Substitutions in a nanobody designed against DivIVA

Our target is the cell division protein DivIVA from Aneurinibacillus.

Target sequence: MSKKYFTVAEANQLLPMIREEIAALQQIRNEFRQKYLELTTYKKRHVQQAALDTQEEYIFKLESSMEFLEIQAKMHVNNIRNQGAQLKEIEPGLVDFPTIINGEEALLCWREGEEKITHYHGLYDGFAGRKKLE

Starting nanobody, numbered sequentially along the chain: EVQLLESGGGEVQPGGSLRLSCAASGFTISSYSMSWYRQAPGKQREWVSVIGILGNTGYAESVKGRFTISRDNAKNTLYLQMSSLRAEDTAVYYCTSEKSVLQYRLDDQDYWGQGTLVTVKP

Predicted starting complex, target first:
């Protein structure tokens, strides 16, 4: 499989789109968590198996909306991945970009809140091992 | 043993239609969210469509309105109906089962097929 390697300039050009996708993902995850709590609380309070039709419809609508949020999240994750970037965490957003530094594979590293890419790390070093670009 | 086998690819004229199939064995597709991906030569694999356990669907913007994902639980088979095909739809198409990105680690993967080639002539 061919793999895209980014320059710092190329990766920085993607940051506005990546910020938008991450913001959408964070909002979707918050909505999902709220609906998940609503569903589990409702089920605990209504443990009877002979539920009314309105209770079954409510549960189905809530479960369906949660599934729709999962599908929307997939779309946003894939928008980032389709550019060749690697989404590592949603909150705070953490994105790696494959690159070559001194002839070796590395990852440009961007964390949400940073104005531009200023760090990189080795393929296995993670965020904690990142180094400042010279 | 878990297997996903894509079929139905081929050559087609622009504006034409194809239906892709993905026959699953070793697991039940109705218990999973199922997706189609594609990879054009020299490009990265891209997501195309998903169908959730409850039947809700999602599509990449580039194919929305032209492609329809569906499944037949009795045949344990996933489908992608493609219409209004364009040259940029030329790719190897893969099916997969997927885990939720909201509940699982972002790097989790389940099962992939070997793909079926779709060629839309220029």

Every structure and every effect on binding described here is predicted by computation, and none has been measured in a laboratory.

We begin with a variant that puts two tyrosines into the nanobody's CDR2 loop, N56Y and G58Y, and the result is a large predicted loss. In the starting design, N56 hydrogen-bonds to the target's S64 and E67, while G58 just grazes the target's I71. With both rings present, the nanobody cannot be placed reliably on the target, so we have no new contacts to read. Crowding is a plausible cause, but we cannot pin it on either substitution. The starting design remains the current lead.

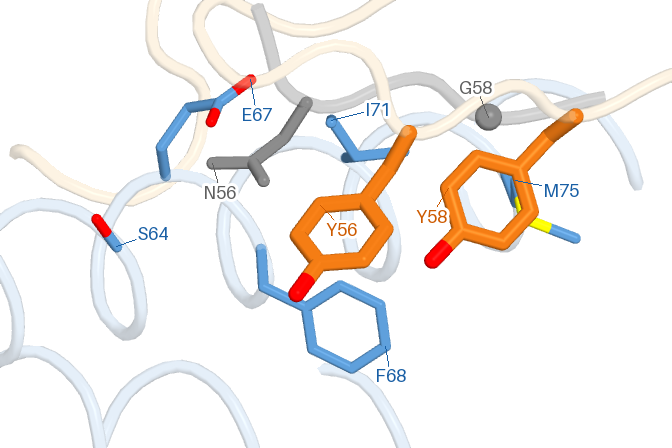
N56Y and G58Y near target S64, E67 and I71, with old side chains in gray, new ones in orange and target residues in blue. Throughout, dashed lines are the polar contacts of just the one model drawn; the text counts only contacts that most of the models share.

In the same loop, G52K on its own brings a large predicted loss. The glycine sits at the edge of contact with the target's E67, and you might expect a lysine to pair with that acid. Instead, no dependable model of the complex emerges. The likely reading is that this spot has too little room for a long side chain, whatever its charge.

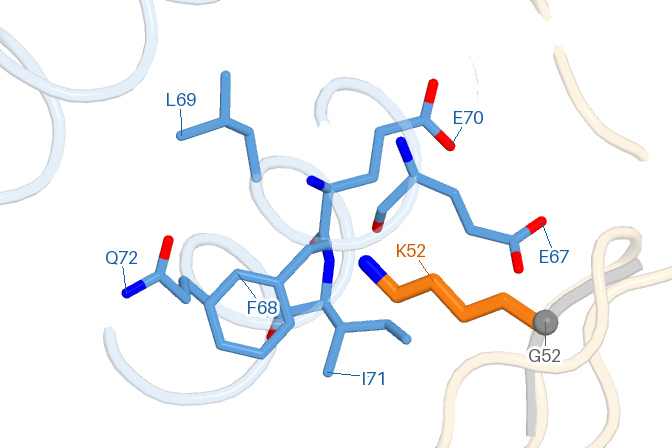
G52K laid onto the earlier design's pose, beside target residues E67 through Q72.

Moving to CDR3, we have E98S, which gives a predicted loss. The nanobody's E98 lies against K74 on a target helix and forms a salt bridge with it. Serine is short and neutral, and it hardly reaches that lysine. Giving up both the charge pairing and the packing probably accounts for the result, and the current lead keeps its glutamate.

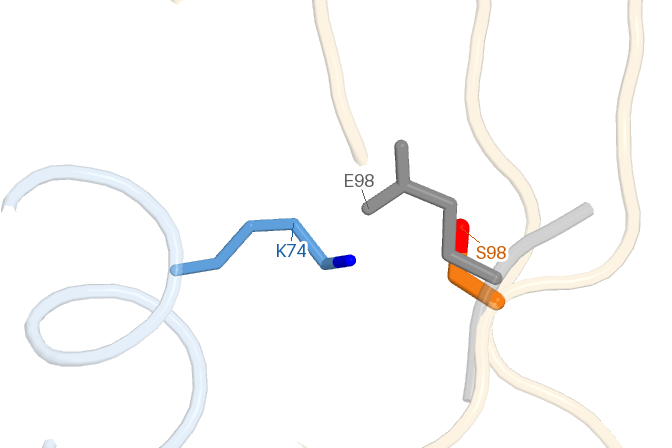
E98S beside the target's K74.

The next variant combines G55Y in CDR2 with R105P in CDR3, for a predicted gain. G55 offered a backbone hydrogen bond to the target's E67, whereas Y55 only brushes that residue in this model. Neither arginine nor proline at 105 makes lasting contact with the target. Elsewhere, the nanobody's S100 picks up a hydrogen bond to the target's E70. Both substitutions restrict the backbone and might steady their loops, but we cannot assign the credit. This variant becomes the current lead, and both changes carry forward.

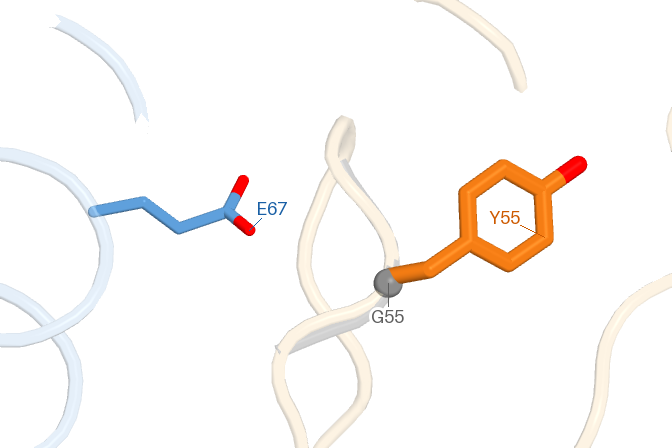
G55Y beside the target's E67.

Now take S100Y with Q103F, both in CDR3: the pair produces a predicted loss. In the current lead, S100 and Q103 each hydrogen-bond to the target's E70, and Q103 also rests on the target's F32. Y100 still lies against E70 but bonds to the target's E67, while F103 touches the target's F32 and Y36. New hydrogen bonds appear too, from the nanobody's Q44 to the target backbone at R81 and N82, and from the backbone of its V101 to E70. Perhaps the original polar contacts with E70 are worth more than these additions, though the two substitutions cannot be separated.

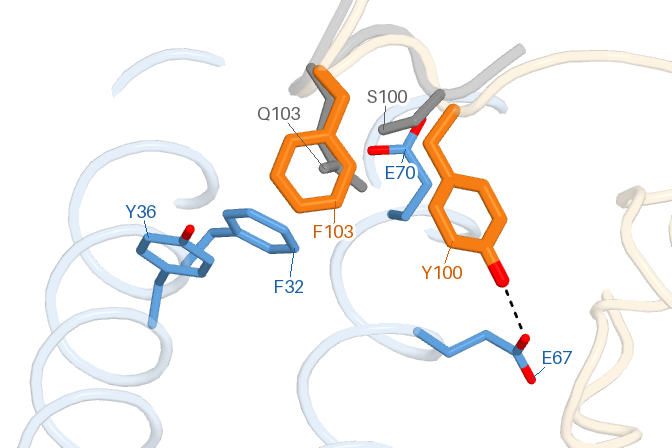
S100Y and Q103F with target F32, Y36, E67 and E70.

Back in CDR2, Y55K leaves predicted binding essentially unchanged. Like the tyrosine, the lysine only skims the target's E67, and it forms no salt bridge. Next door, the nanobody's N56 trades a hydrogen bond to the backbone of target S64 for contact with target F68. Since such different side chains do equally well, the ring at 55 seems to contribute little in itself. We stay with Y55.

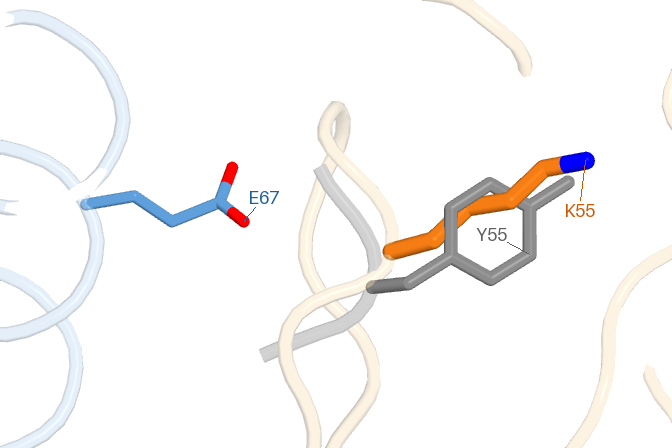
Y55K beside the target's E67.

With V101W in CDR3, we see a predicted loss. Valine nestles against A73, K74 and V77 on the target helix, and tryptophan, for all its size, keeps only V77. The nanobody's W47, V50 and L102 gain some packing, but its S100 no longer rests on target E70, and its L106 loses a backbone hydrogen bond to target R81. This patch appears to suit a compact hydrophobic side chain.

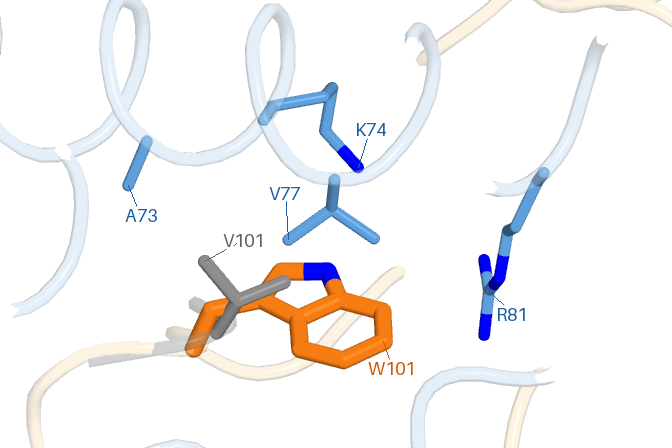
V101W with target A73, K74, V77 and R81.

The single CDR2 substitution N56F yields a predicted gain. Asparagine used its side chain to hydrogen-bond with the target's S64 and E67. Phenylalanine gives up those bonds, keeps the backbone hydrogen bond to E67, and lays its ring across S64, E67 and F68. Covering that helix surface, including its aromatic residue, seems to be worth more than the polar contacts. It also suggests that the earlier double tyrosine suffered from G58Y or from the extra hydroxyl at 56, since a ring alone fits. F56 joins Y55 and P105 in the current lead.

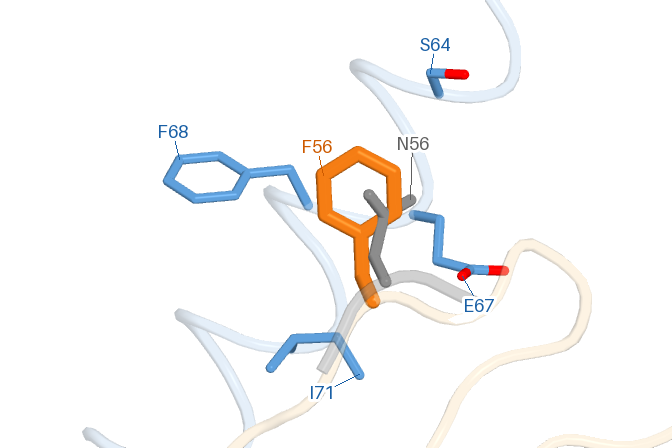
N56F with target S64, E67, F68 and I71.

Placing two aspartates in CDR2, F56D and G58D, causes a large predicted loss. The ring's packing on the target's S64, E67 and F68 disappears, and D56 sets a negative charge close to E67. D58, like the glycine before it, scarcely meets the target's I71 and M75. The nanobody also loses hydrogen bonds from Y37 to target K74 and from the Y55 backbone to E67, although its K99 backbone gains one to K74. Repulsion and lost packing at 56 are a reasonable explanation, but D58 may contribute.

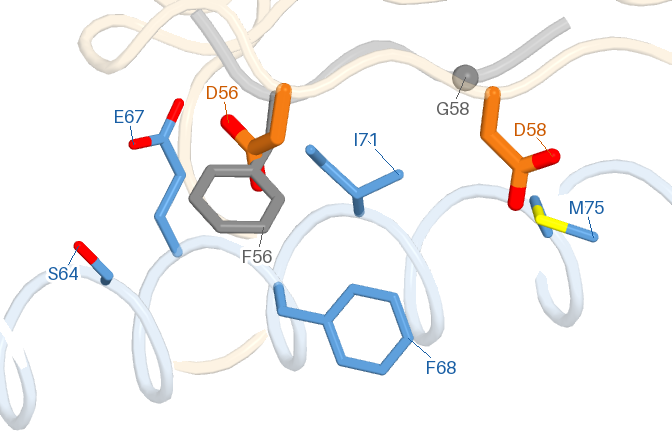
F56D and G58D with target S64, E67, F68, I71 and M75.

Returning to CDR3, E98T comes out as a predicted loss. Threonine still sits against the target's K74, but it cannot make the glutamate's salt bridge. The nanobody's framework adds hydrogen bonds to the target's S2, R81 and N82, while its L106 loses touch with the target's K88. Taken with the serine variant, this suggests that touching K74 is not enough and that the negative charge matters.

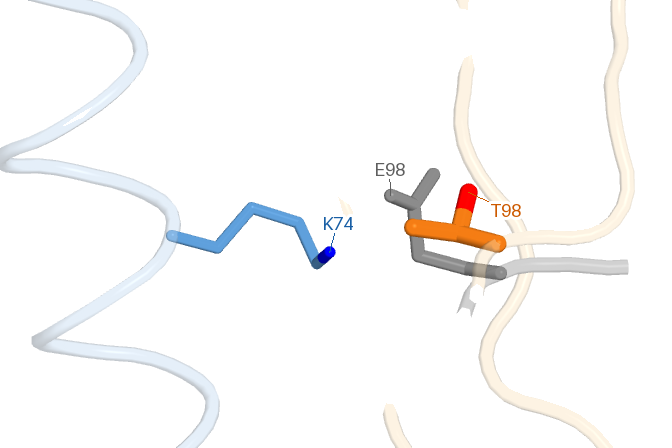
E98T beside the target's K74.

When L54W is paired with G58E in CDR2, the predicted loss is large. Leucine lies along the target's E63, S64 and E67, whereas tryptophan keeps E67 and exchanges the others for F60. E58 now presses on the target's I71 and M75, a hydrophobic setting for a charge. Meanwhile, the backbones of the nanobody's Y55 and F56 lose their hydrogen bonds to E67, and its Y37 loses the one to target K74. Either substitution could be unseating the loop.

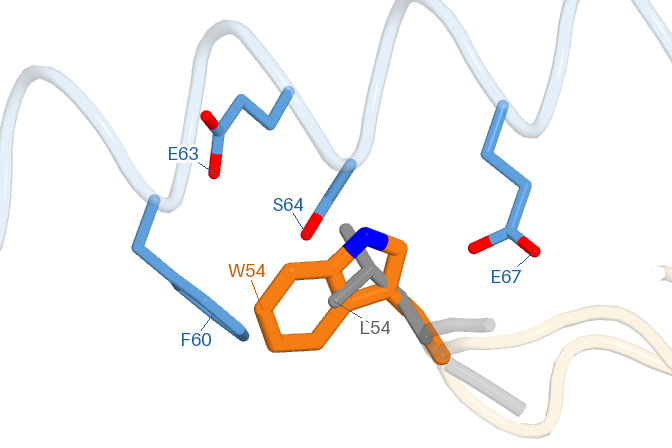
L54W with target F60, E63, S64 and E67.

A variant spanning both loops, G52E with Q103L, also shows a large predicted loss. Where glycine lightly touched the target's E67 and I71, E52 lies against E67, acid beside acid. L103 contacts the target's F32 and Y36 but lacks the glutamine's hydrogen bond to E70. The nanobody also loses V50's packing on I71, along with Y37's hydrogen bond and E98's packing at target K74. Given what G52K did alone, position 52 is the likelier cause, though this pair does not isolate it.

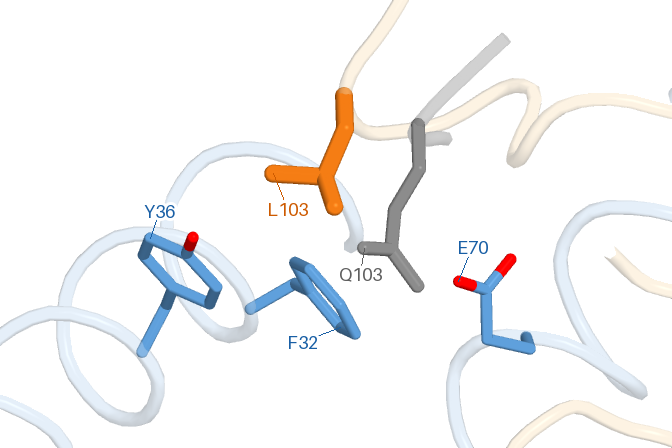
Q103L with target F32, Y36 and E70.

By itself, Q103M makes no appreciable difference to predicted binding. Methionine keeps the contact with the target's F32 and drops the hydrogen bond to its E70. That bond therefore looks dispensable, at least when a flexible side chain of similar length takes over. It also hints that the earlier pairs involving position 103 may have suffered more from their other substitution. The current lead retains Q103.

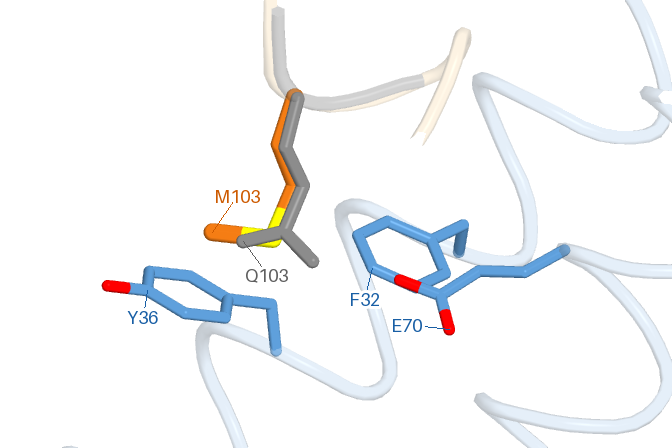
Q103M with target F32, Y36 and E70.

For E98Y in CDR3, the outcome is a large predicted loss. Tyrosine still lies against the target's K74, but the salt bridge is gone, and the nanobody's S100 loses its hydrogen bond to target E70 as well. Serine and threonine also removed the charge, so the heavier cost here may come from a bulky ring disturbing the surrounding loop.

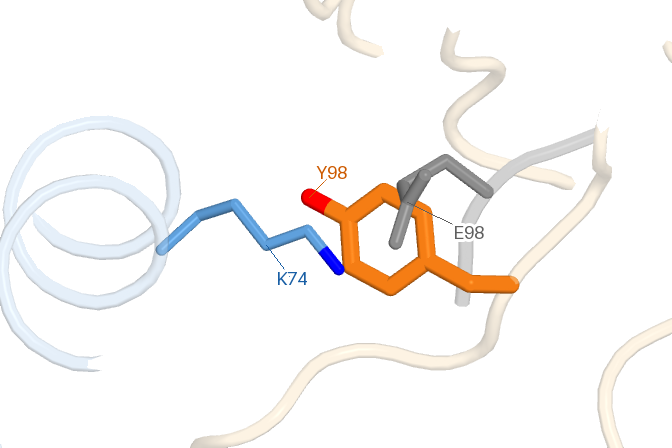
E98Y beside the target's K74.

Combining G52H and F56K in CDR2 leads to a large predicted loss. In the current lead, G52 sits close by the target's E67 and I71, and F56 covers its S64, E67 and F68. This variant gives no trustworthy arrangement on the target, so new contacts cannot explain the result. We can only infer that filling the space at 52, removing the ring at 56, or both, upsets the fit.

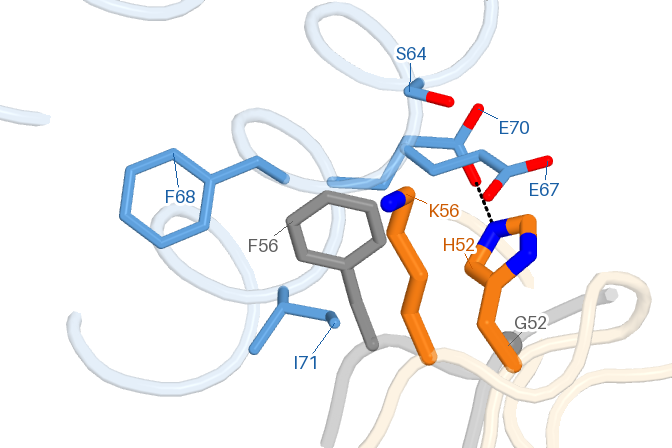
G52H and F56K with target S64, E67, F68, E70 and I71.

The best design in the series therefore carries G55Y, N56F and R105P. It shows a large predicted gain over the start, and its interface is modelled with moderate confidence.

Its sequence is: EVQLLESGGGEVQPGGSLRLSCAASGFTISSYSMSWYRQAPGKQREWVSVIGILYFTGYAESVKGRFTISRDNAKNTLYLQMSSLRAEDTAVYYCTSEKSVLQYPLDDQDYWGQGTLVTVKP

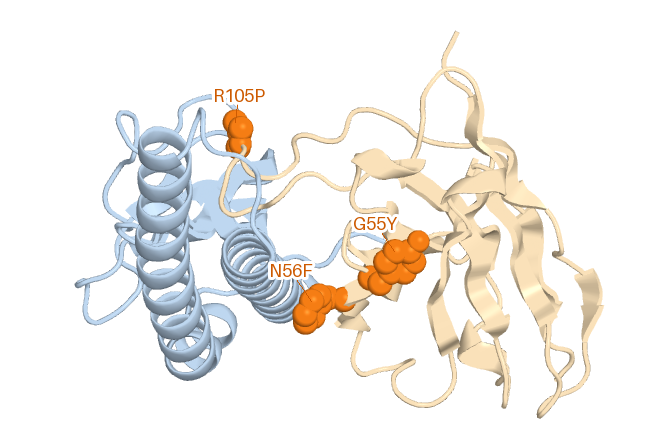
The whole final complex, with the target in pale blue, the nanobody in pale orange and side chains that differ from the start as orange spheres.

So what does this target want from a binder? The predictions favor a CDR2 whose backbone, from I53 through F56, hydrogen-bonds to the target's E67, with leucine at 54 along the helix and phenylalanine at 56 reaching the target's F68. In CDR3, they favor glutamate at 98 to pair with target K74, a small polar residue such as serine at 100 facing target E70, and a compact hydrophobic residue at 101. The nanobody's L102 fits among target residues that include I28, F32 and A73, its L106 rests on target L87 and K88, and its Y37, W47 and V50 meet the helix between I71 and N78, although none of these positions was varied. There is some freedom at 55, which accepts tyrosine or lysine, and at 103, where glutamine or methionine can contact F32. Proline at 105 is supported only in company with G55Y.

The predictions argue against replacing the glycine at 52, removing the charge at 98, or putting a bulky ring at 101. With less certainty, because the evidence comes from paired substitutions, they also favor keeping glycine at 58 and avoiding an acid at 56, next to the target's E67.